The target is a YCII-related domain-containing protein from bacteria.

Target sequence: MSDVTHYLYKIQPSRPEMLTHGPTPKEAEIVSQHFAYLKQLTEQGVVILAGRTLNTDESSFGIVILQADSETTARQVMNHDPAVKHEVMHAELFPYRIALMAQNDGP

Starting antibody, with residues numbered sequentially along each chain: VH: EVKLQQSGAELVKPGASVKLSCTASGFTLRNYFIHWVKQRPGQGLEWIGRILLKRDSTKYDPKFQGKATITVDMYSNIAYLRLTSLTSEDTAVYYCGRWFYIEDASLWGAGTTVTVSS VL: DIELTQSPSSVPVTLGESVSISCRSSTSLGNDEYSGEFYWFLQRPGQSPQLLIYYVSLRFSGVSDRFSGSGSGTDFTLRISRVEAGDFGVYYCLQDFQSPLTFGSGTKLEIK

Every structure, contact and ranking in what follows is a model's prediction; nothing here has been measured at the bench.

### Trial 1: VH position 55

Our first mutant puts leucine in place of Arg55 in CDR-H2 of VH. The swap brings a large predicted loss, so the starting design remains the parent. In that parent, the side chain of Arg55 hydrogen-bonds to the backbone of the target's Thr42 and rests against Gly45. The model cannot place Leu55 with confidence. A likely reason is polarity: leucine's side chain has no group that can replace the hydrogen bond.

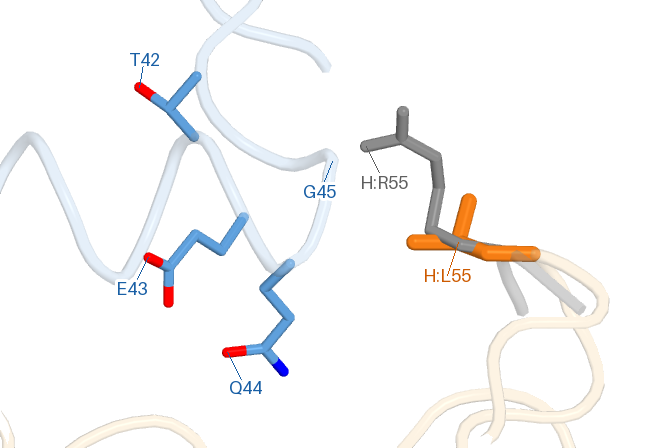
Leucine (orange) in place of VH Arg55 (gray), laid onto the parent's pose, with target residues Thr42, Glu43, Gln44 and Gly45 in blue. Each close-up shows one of several predicted models, with close polar atoms joined by dashes; the description keeps to bonds found in a majority of the models.

### Trial 2: VL position 34

Now to CDR-L1, with phenylalanine in place of Tyr34 in VL. The predicted effect is close to nil, and the parent stays. Tyr34 touches Ser32, Phe35 and Lys39 on the target; Phe34 keeps the first two and gives up Lys39. Over in VH, Tyr101 also loses its contact with the target's Val46. The ring is still there, which may be why so little changes.

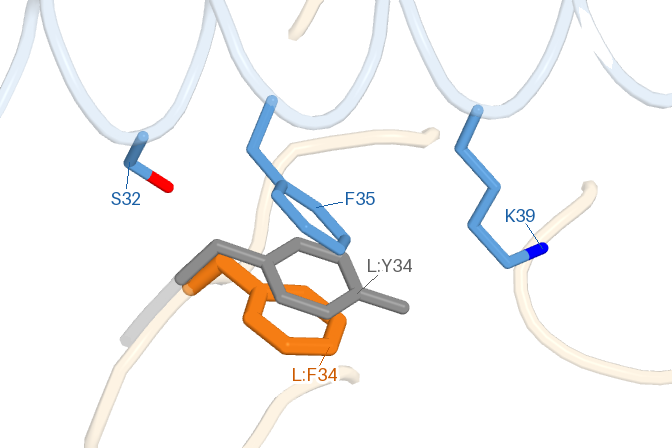
Phenylalanine in place of VL Tyr34, with target residues Ser32, Phe35 and Lys39.

### Trial 3: VL position 36

Two residues along, tyrosine goes in place of Gly36 in VL. This swap is predicted to impair binding, and the parent is kept. Gly36 has only a marginal contact with the target's Ala36, and the model finds no reliable position for the tyrosine. Size is the probable issue: a bulky ring replaces a residue with no side chain beyond hydrogen.

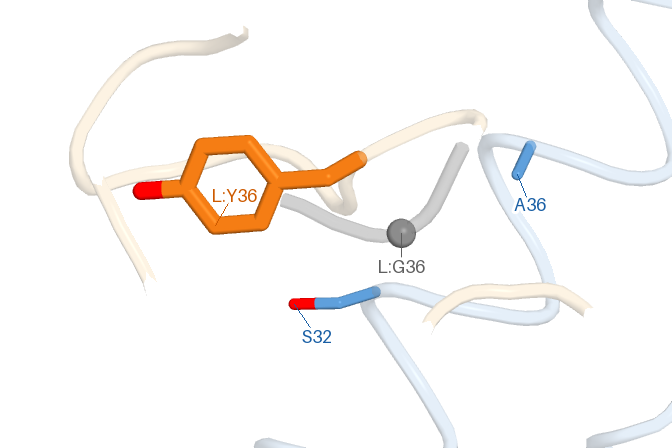
Tyrosine in place of VL Gly36, with target residues Ser32 and Ala36.

### Trial 4: VH position 55 again

Back to CDR-H2, this time with lysine in place of Arg55. The mutant is predicted to improve binding, and it becomes the new parent. Lys55 keeps the side-chain hydrogen bond to the backbone of the target's Thr42, though the contact with Gly45 goes. In VL, Glu33 now touches the target's Phe35. Lysine preserves both the positive charge and the hydrogen bond, but the contacts do not show why it should outdo arginine.

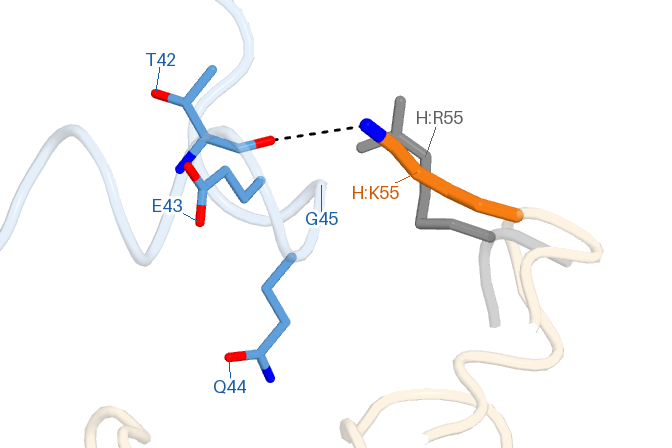
Lysine in place of VH Arg55, with target residues Thr42, Glu43, Gln44 and Gly45.

### Trial 5: VL position 55

Here isoleucine takes the place of Tyr55 in CDR-L2 of VL. The model expects a large loss, and the lysine mutant remains the parent. Tyr55 lies against Gln33, Ala36 and Tyr37 of the target, and its backbone hydrogen-bonds to Gln33. Ile55 has no dependable placement. Isoleucine is greasy enough, but it isn't aromatic, and the lost ring may be what matters.

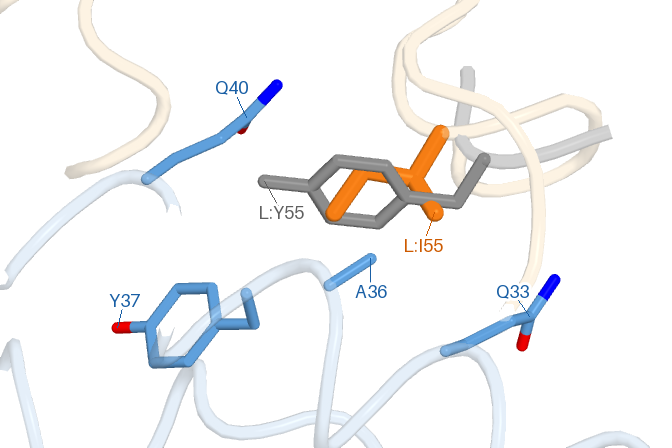
Isoleucine in place of VL Tyr55, with target residues Gln33, Ala36, Tyr37 and Gln40.

### Trial 6: VH positions 33 and 104

This mutant carries two VH swaps: threonine in place of Phe33 in CDR-H1, and tyrosine in place of Asp104 in CDR-H3. Together they are predicted to destabilize the complex, so neither is carried forward. Phe33 sits against the target's Glu43 and Gln44, whereas Thr33 makes only slight contact with Gln44. Position 104 has no steady target contact before or after. The smaller side chain at 33 is the visible difference, but the pair was never separated.

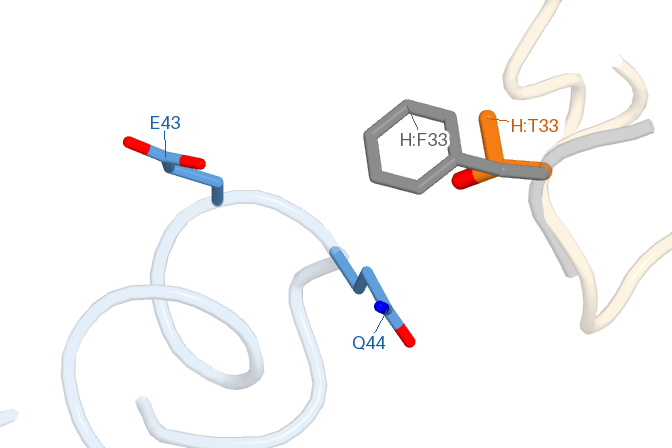
Threonine in place of VH Phe33, with target residues Glu43 and Gln44.

### Trial 7: VL position 34 again

We return to CDR-L1 with aspartate in place of Tyr34. The complex is predicted to be stabilized, and this mutant is the new parent. Asp34 keeps the contact with the target's Phe35 and forms a salt bridge with Lys39, while Tyr34's contacts with Ser32 and Ala36 disappear. Nearby, VL Ser35 now bonds backbone to backbone with the target's Ser32 and also touches Ser32 and Gln33. VL Glu37 loses its own salt bridge with Lys39, so that interaction has moved rather than multiplied. Opposite charges plausibly favor the aspartate.

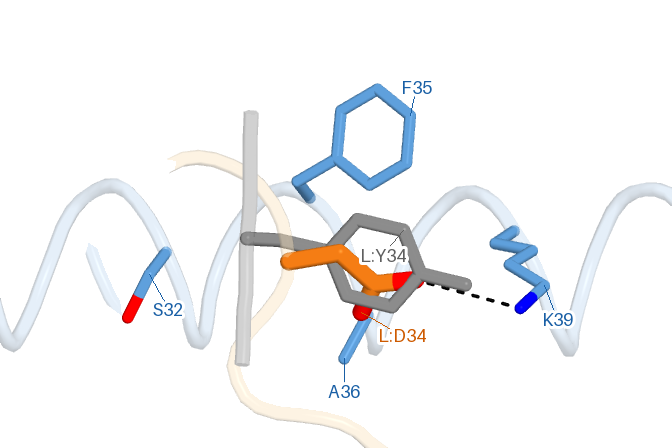
Aspartate in place of VL Tyr34, with target residues Ser32, Phe35, Ala36 and Lys39.

### Trial 8: VH position 101, VL positions 55 and 58

Three swaps come at once: glutamine in place of Tyr101 in VH, alanine in place of Tyr55 in VL, and tyrosine in place of Leu58 in VL. The predicted loss is large, and the parent stands. Before the change, VH Tyr101 grazes the target's Tyr37 and Gln40. VL Tyr55 contacts Gln33, Ala36 and Tyr37, with hydrogen bonds to Gln33 and Gln40, and VL Leu58 touches Gln33 and Pro82. None of the three new residues is placed with confidence. Removing the ring at VL 55 may well contribute, but the blame cannot be divided.

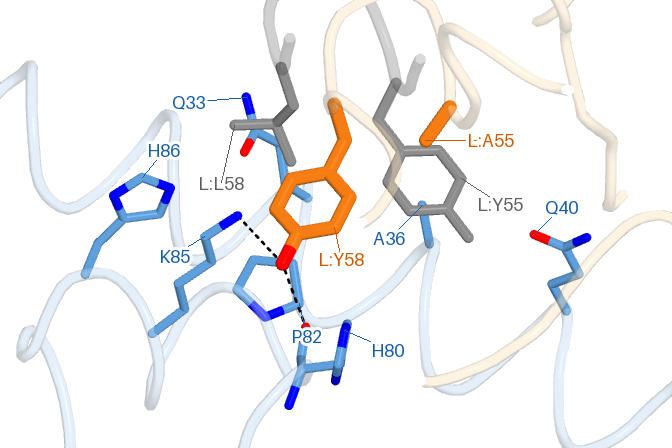
Alanine in place of VL Tyr55 and tyrosine in place of VL Leu58, with target residues Gln33, Ala36, Gln40, His80, Pro82, Lys85 and His86.

### Trial 9: VL positions 34 and 36

This VL mutant combines isoleucine in place of Asp34 with tyrosine in place of Gly36. It too is predicted to impair binding severely, and the parent is unchanged. Asp34 gives up its salt bridge with the target's Lys39 and its contact with Phe35; neither new side chain settles reliably. Uncharged isoleucine cannot restore the bridge, and tyrosine at 36 already looked unfavorable alone in an earlier parent. How much each contributes here is unknown.

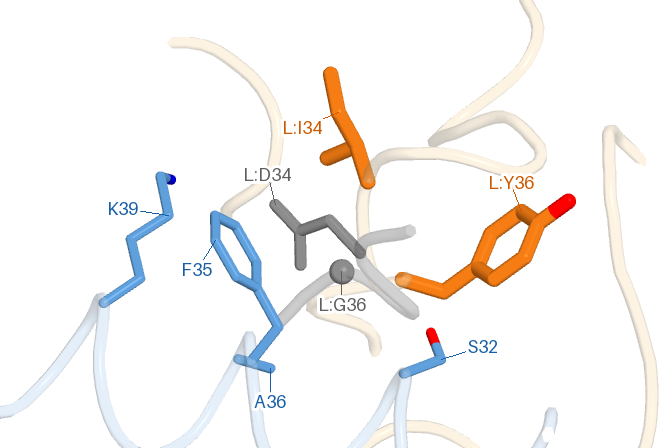
Isoleucine in place of VL Asp34 and tyrosine in place of VL Gly36, with target residues Ser32, Phe35, Ala36 and Lys39.

### Trial 10: VH position 52

In CDR-H2, methionine stands in place of Leu52. The result is a predicted loss, and the parent holds. Leu52 rests on the target's Gln44, but Met52 has no steady contact, and neighboring VH Lys54 loses its touch on Gly45. Both side chains are hydrophobic, so polarity offers little explanation; the lost contacts are the best clue.

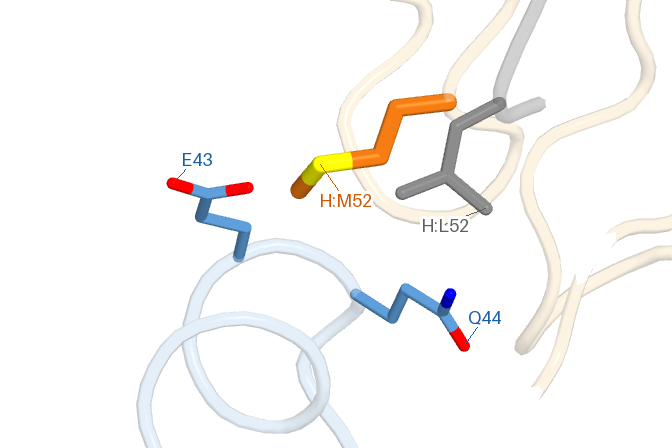
Methionine in place of VH Leu52, with target residues Glu43 and Gln44.

### Trial 11: VH positions 52 and 54

The same loop now takes asparagine in place of Leu52 and leucine in place of Lys54. As a pair, they give a predicted gain and become part of the new parent. Asn52 still touches the target's Gln44, and its side chain adds a hydrogen bond to that residue's backbone. Lys54 had made such a bond itself, along with a contact to Gly45; Leu54 instead meets Val46. Elsewhere in VH, the backbone of Asn31 hydrogen-bonds to Gln44, and Lys55 reaches the Thr42 backbone and Glu43. Polar asparagine taking over the bond while leucine meets a hydrophobic valine makes sense, but the two effects are not isolated.

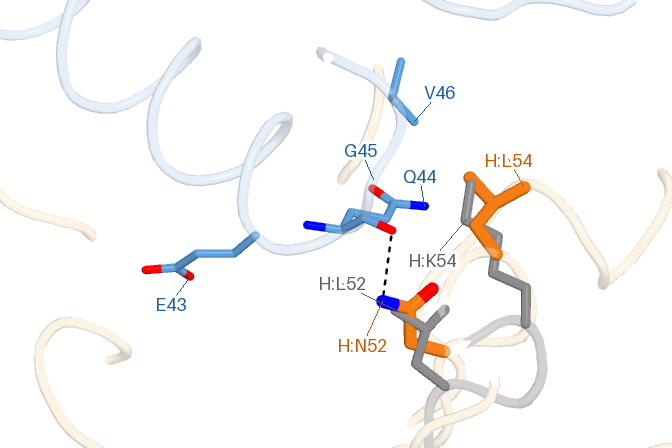
Asparagine in place of VH Leu52 and leucine in place of VH Lys54, with target residues Glu43, Gln44, Gly45 and Val46.

### Trial 12: VL positions 57 and 58

CDR-L2 receives histidine in place of Ser57 and phenylalanine in place of Leu58. The double mutant is predicted to lose heavily, so the parent remains. Ser57 hydrogen-bonds to the target's Glu29 and Gln33, and Leu58 touches Gln33, Pro82 and His86. The model is unsure where either replacement goes. Both are larger than what they replace, which may be too much here, though we can't tell which one hurts.

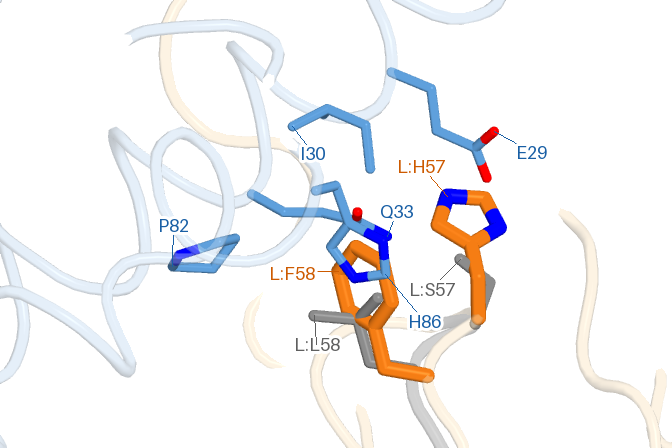
Histidine in place of VL Ser57 and phenylalanine in place of VL Leu58, laid onto the parent's pose, with target residues Glu29, Ile30, Gln33, Pro82 and His86.

### Trial 13: VH position 100 and VL position 34

Next, lysine replaces Phe100 in CDR-H3 of VH, and glutamine replaces Asp34 in VL. Again the model predicts a large loss, and the parent survives. Phe100 lies against the target's Leu41, while Asp34 holds the salt bridge with Lys39 and touches Phe35. Neither replacement is confidently placed. Glutamine lacks the charge for that bridge, and lysine is a poor match for leucine, but the shares remain unknown.

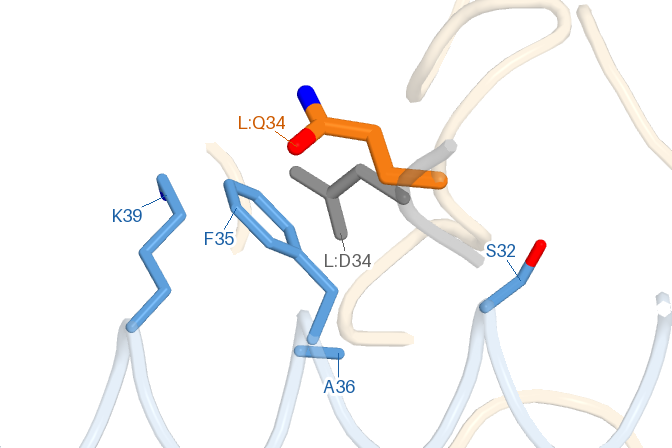
Glutamine in place of VL Asp34, with target residues Ser32, Phe35, Ala36 and Lys39.

### Trial 14: VH positions 31 and 33, VL position 97

Three swaps again: histidine in place of Asn31 and leucine in place of Phe33, both in VH, and glutamate in place of Phe97 in CDR-L3 of VL. The combination is predicted to improve binding and becomes the new parent. His31 keeps the backbone hydrogen bond to the target's Gln44 and gains a hydrogen bond and contact with Asp69. Leu33 maintains the contact with Gln44. Glu97 forms a salt bridge with Lys39, where Phe97 had only a faint contact. On the debit side, VH Lys55 loses its links to Thr42 and Glu43. The new polar and charged partners plausibly outweigh that, but no single swap can claim the gain.

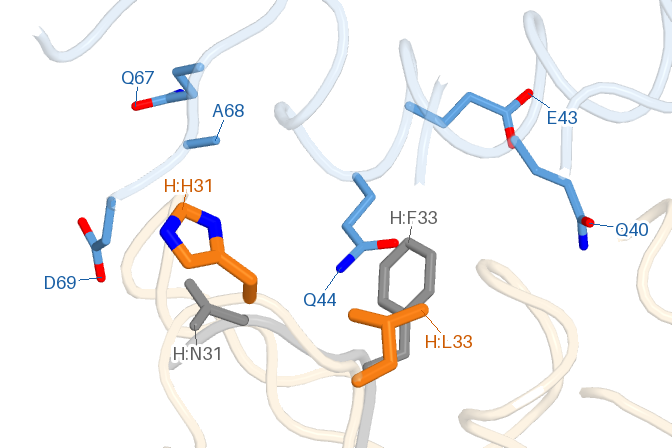
Histidine in place of VH Asn31 and leucine in place of VH Phe33, with target residues Gln40, Glu43, Gln44, Gln67, Ala68 and Asp69.

### Trial 15: VH position 30 and VL position 55

This mutant has lysine in place of Arg30 in VH and glutamine in place of Tyr55 in VL. It is predicted to be far worse, and the parent is retained. Position 30 has no steady target contact either way. Gln55 keeps the backbone hydrogen bond to the target's Gln33, adds one from its side chain to the Gln33 backbone, and still touches Gln33 and Ala36. It loses Tyr37, Pro82 and the hydrogen bond to Gln40. VH Tyr101 lets go of Gln44, even as VH Lys55 regains Thr42 and Glu43. The missing aromatic ring is a reasonable suspect, but these mixed contacts don't fully explain so large a drop.

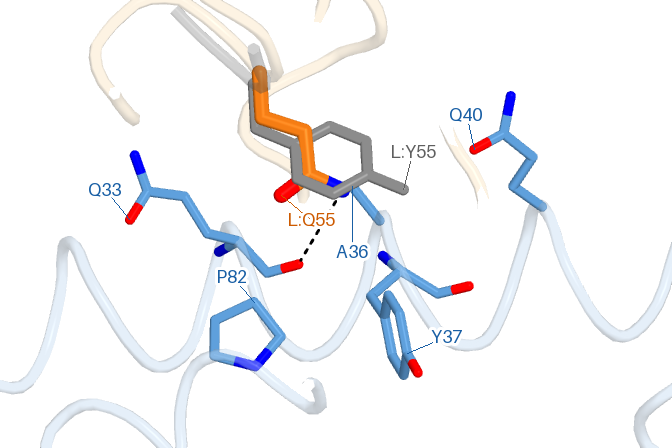
Glutamine in place of VL Tyr55, with target residues Gln33, Ala36, Tyr37, Gln40 and Pro82.

### The overall best

The best design is the mutant from trial 14, predicted to be far better than the start. It carries His31, Leu33, Asn52, Leu54 and Lys55 in VH, and Asp34 and Glu97 in VL.

Final design: VH: EVKLQQSGAELVKPGASVKLSCTASGFTLRHYLIHWVKQRPGQGLEWIGRINLLKDSTKYDPKFQGKATITVDMYSNIAYLRLTSLTSEDTAVYYCGRWFYIEDASLWGAGTTVTVSS VL: DIELTQSPSSVPVTLGESVSISCRSSTSLGNDEDSGEFYWFLQRPGQSPQLLIYYVSLRFSGVSDRFSGSGSGTDFTLRISRVEAGDFGVYYCLQDEQSPLTFGSGTKLEIK

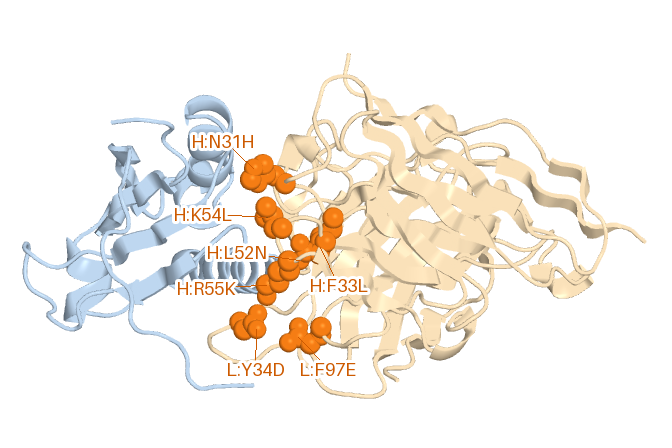
The whole final complex, target pale blue and binder pale orange, with side chains that differ from the start as orange spheres.

### What this target wants from a binder

The predictions favor a VL that pairs acidic side chains with the target's Lys39. Aspartate at 34 does this with support from a single swap; glutamate at 97 does it too, but its gain came in company. Keep Tyr55, since isoleucine, alanine and glutamine all accompany large predicted losses, the last two alongside other swaps. Keep Gly36 small. Ser57 and Leu58 are best left alone, though their replacements were never tested singly.

In VH, position 55 calls for a positive side chain that can hydrogen-bond, with lysine preferred to arginine and leucine strongly disfavored. Around the target's Gln44, asparagine at 52 looks useful and methionine does not. A hydrophobic residue suits 33, where leucine is tolerated within a winning set. Leucine at 54, facing Val46, and histidine at 31, facing Asp69, are promising but unproven alone. Aromatic residues at 100 and 101 are the safer choice, again on evidence from combined swaps.

What to avoid, then, is losing the charge at VL 34, the ring at VL 55 or the hydrogen-bonding side chain at VH 55, and forcing bulk in at VL 36.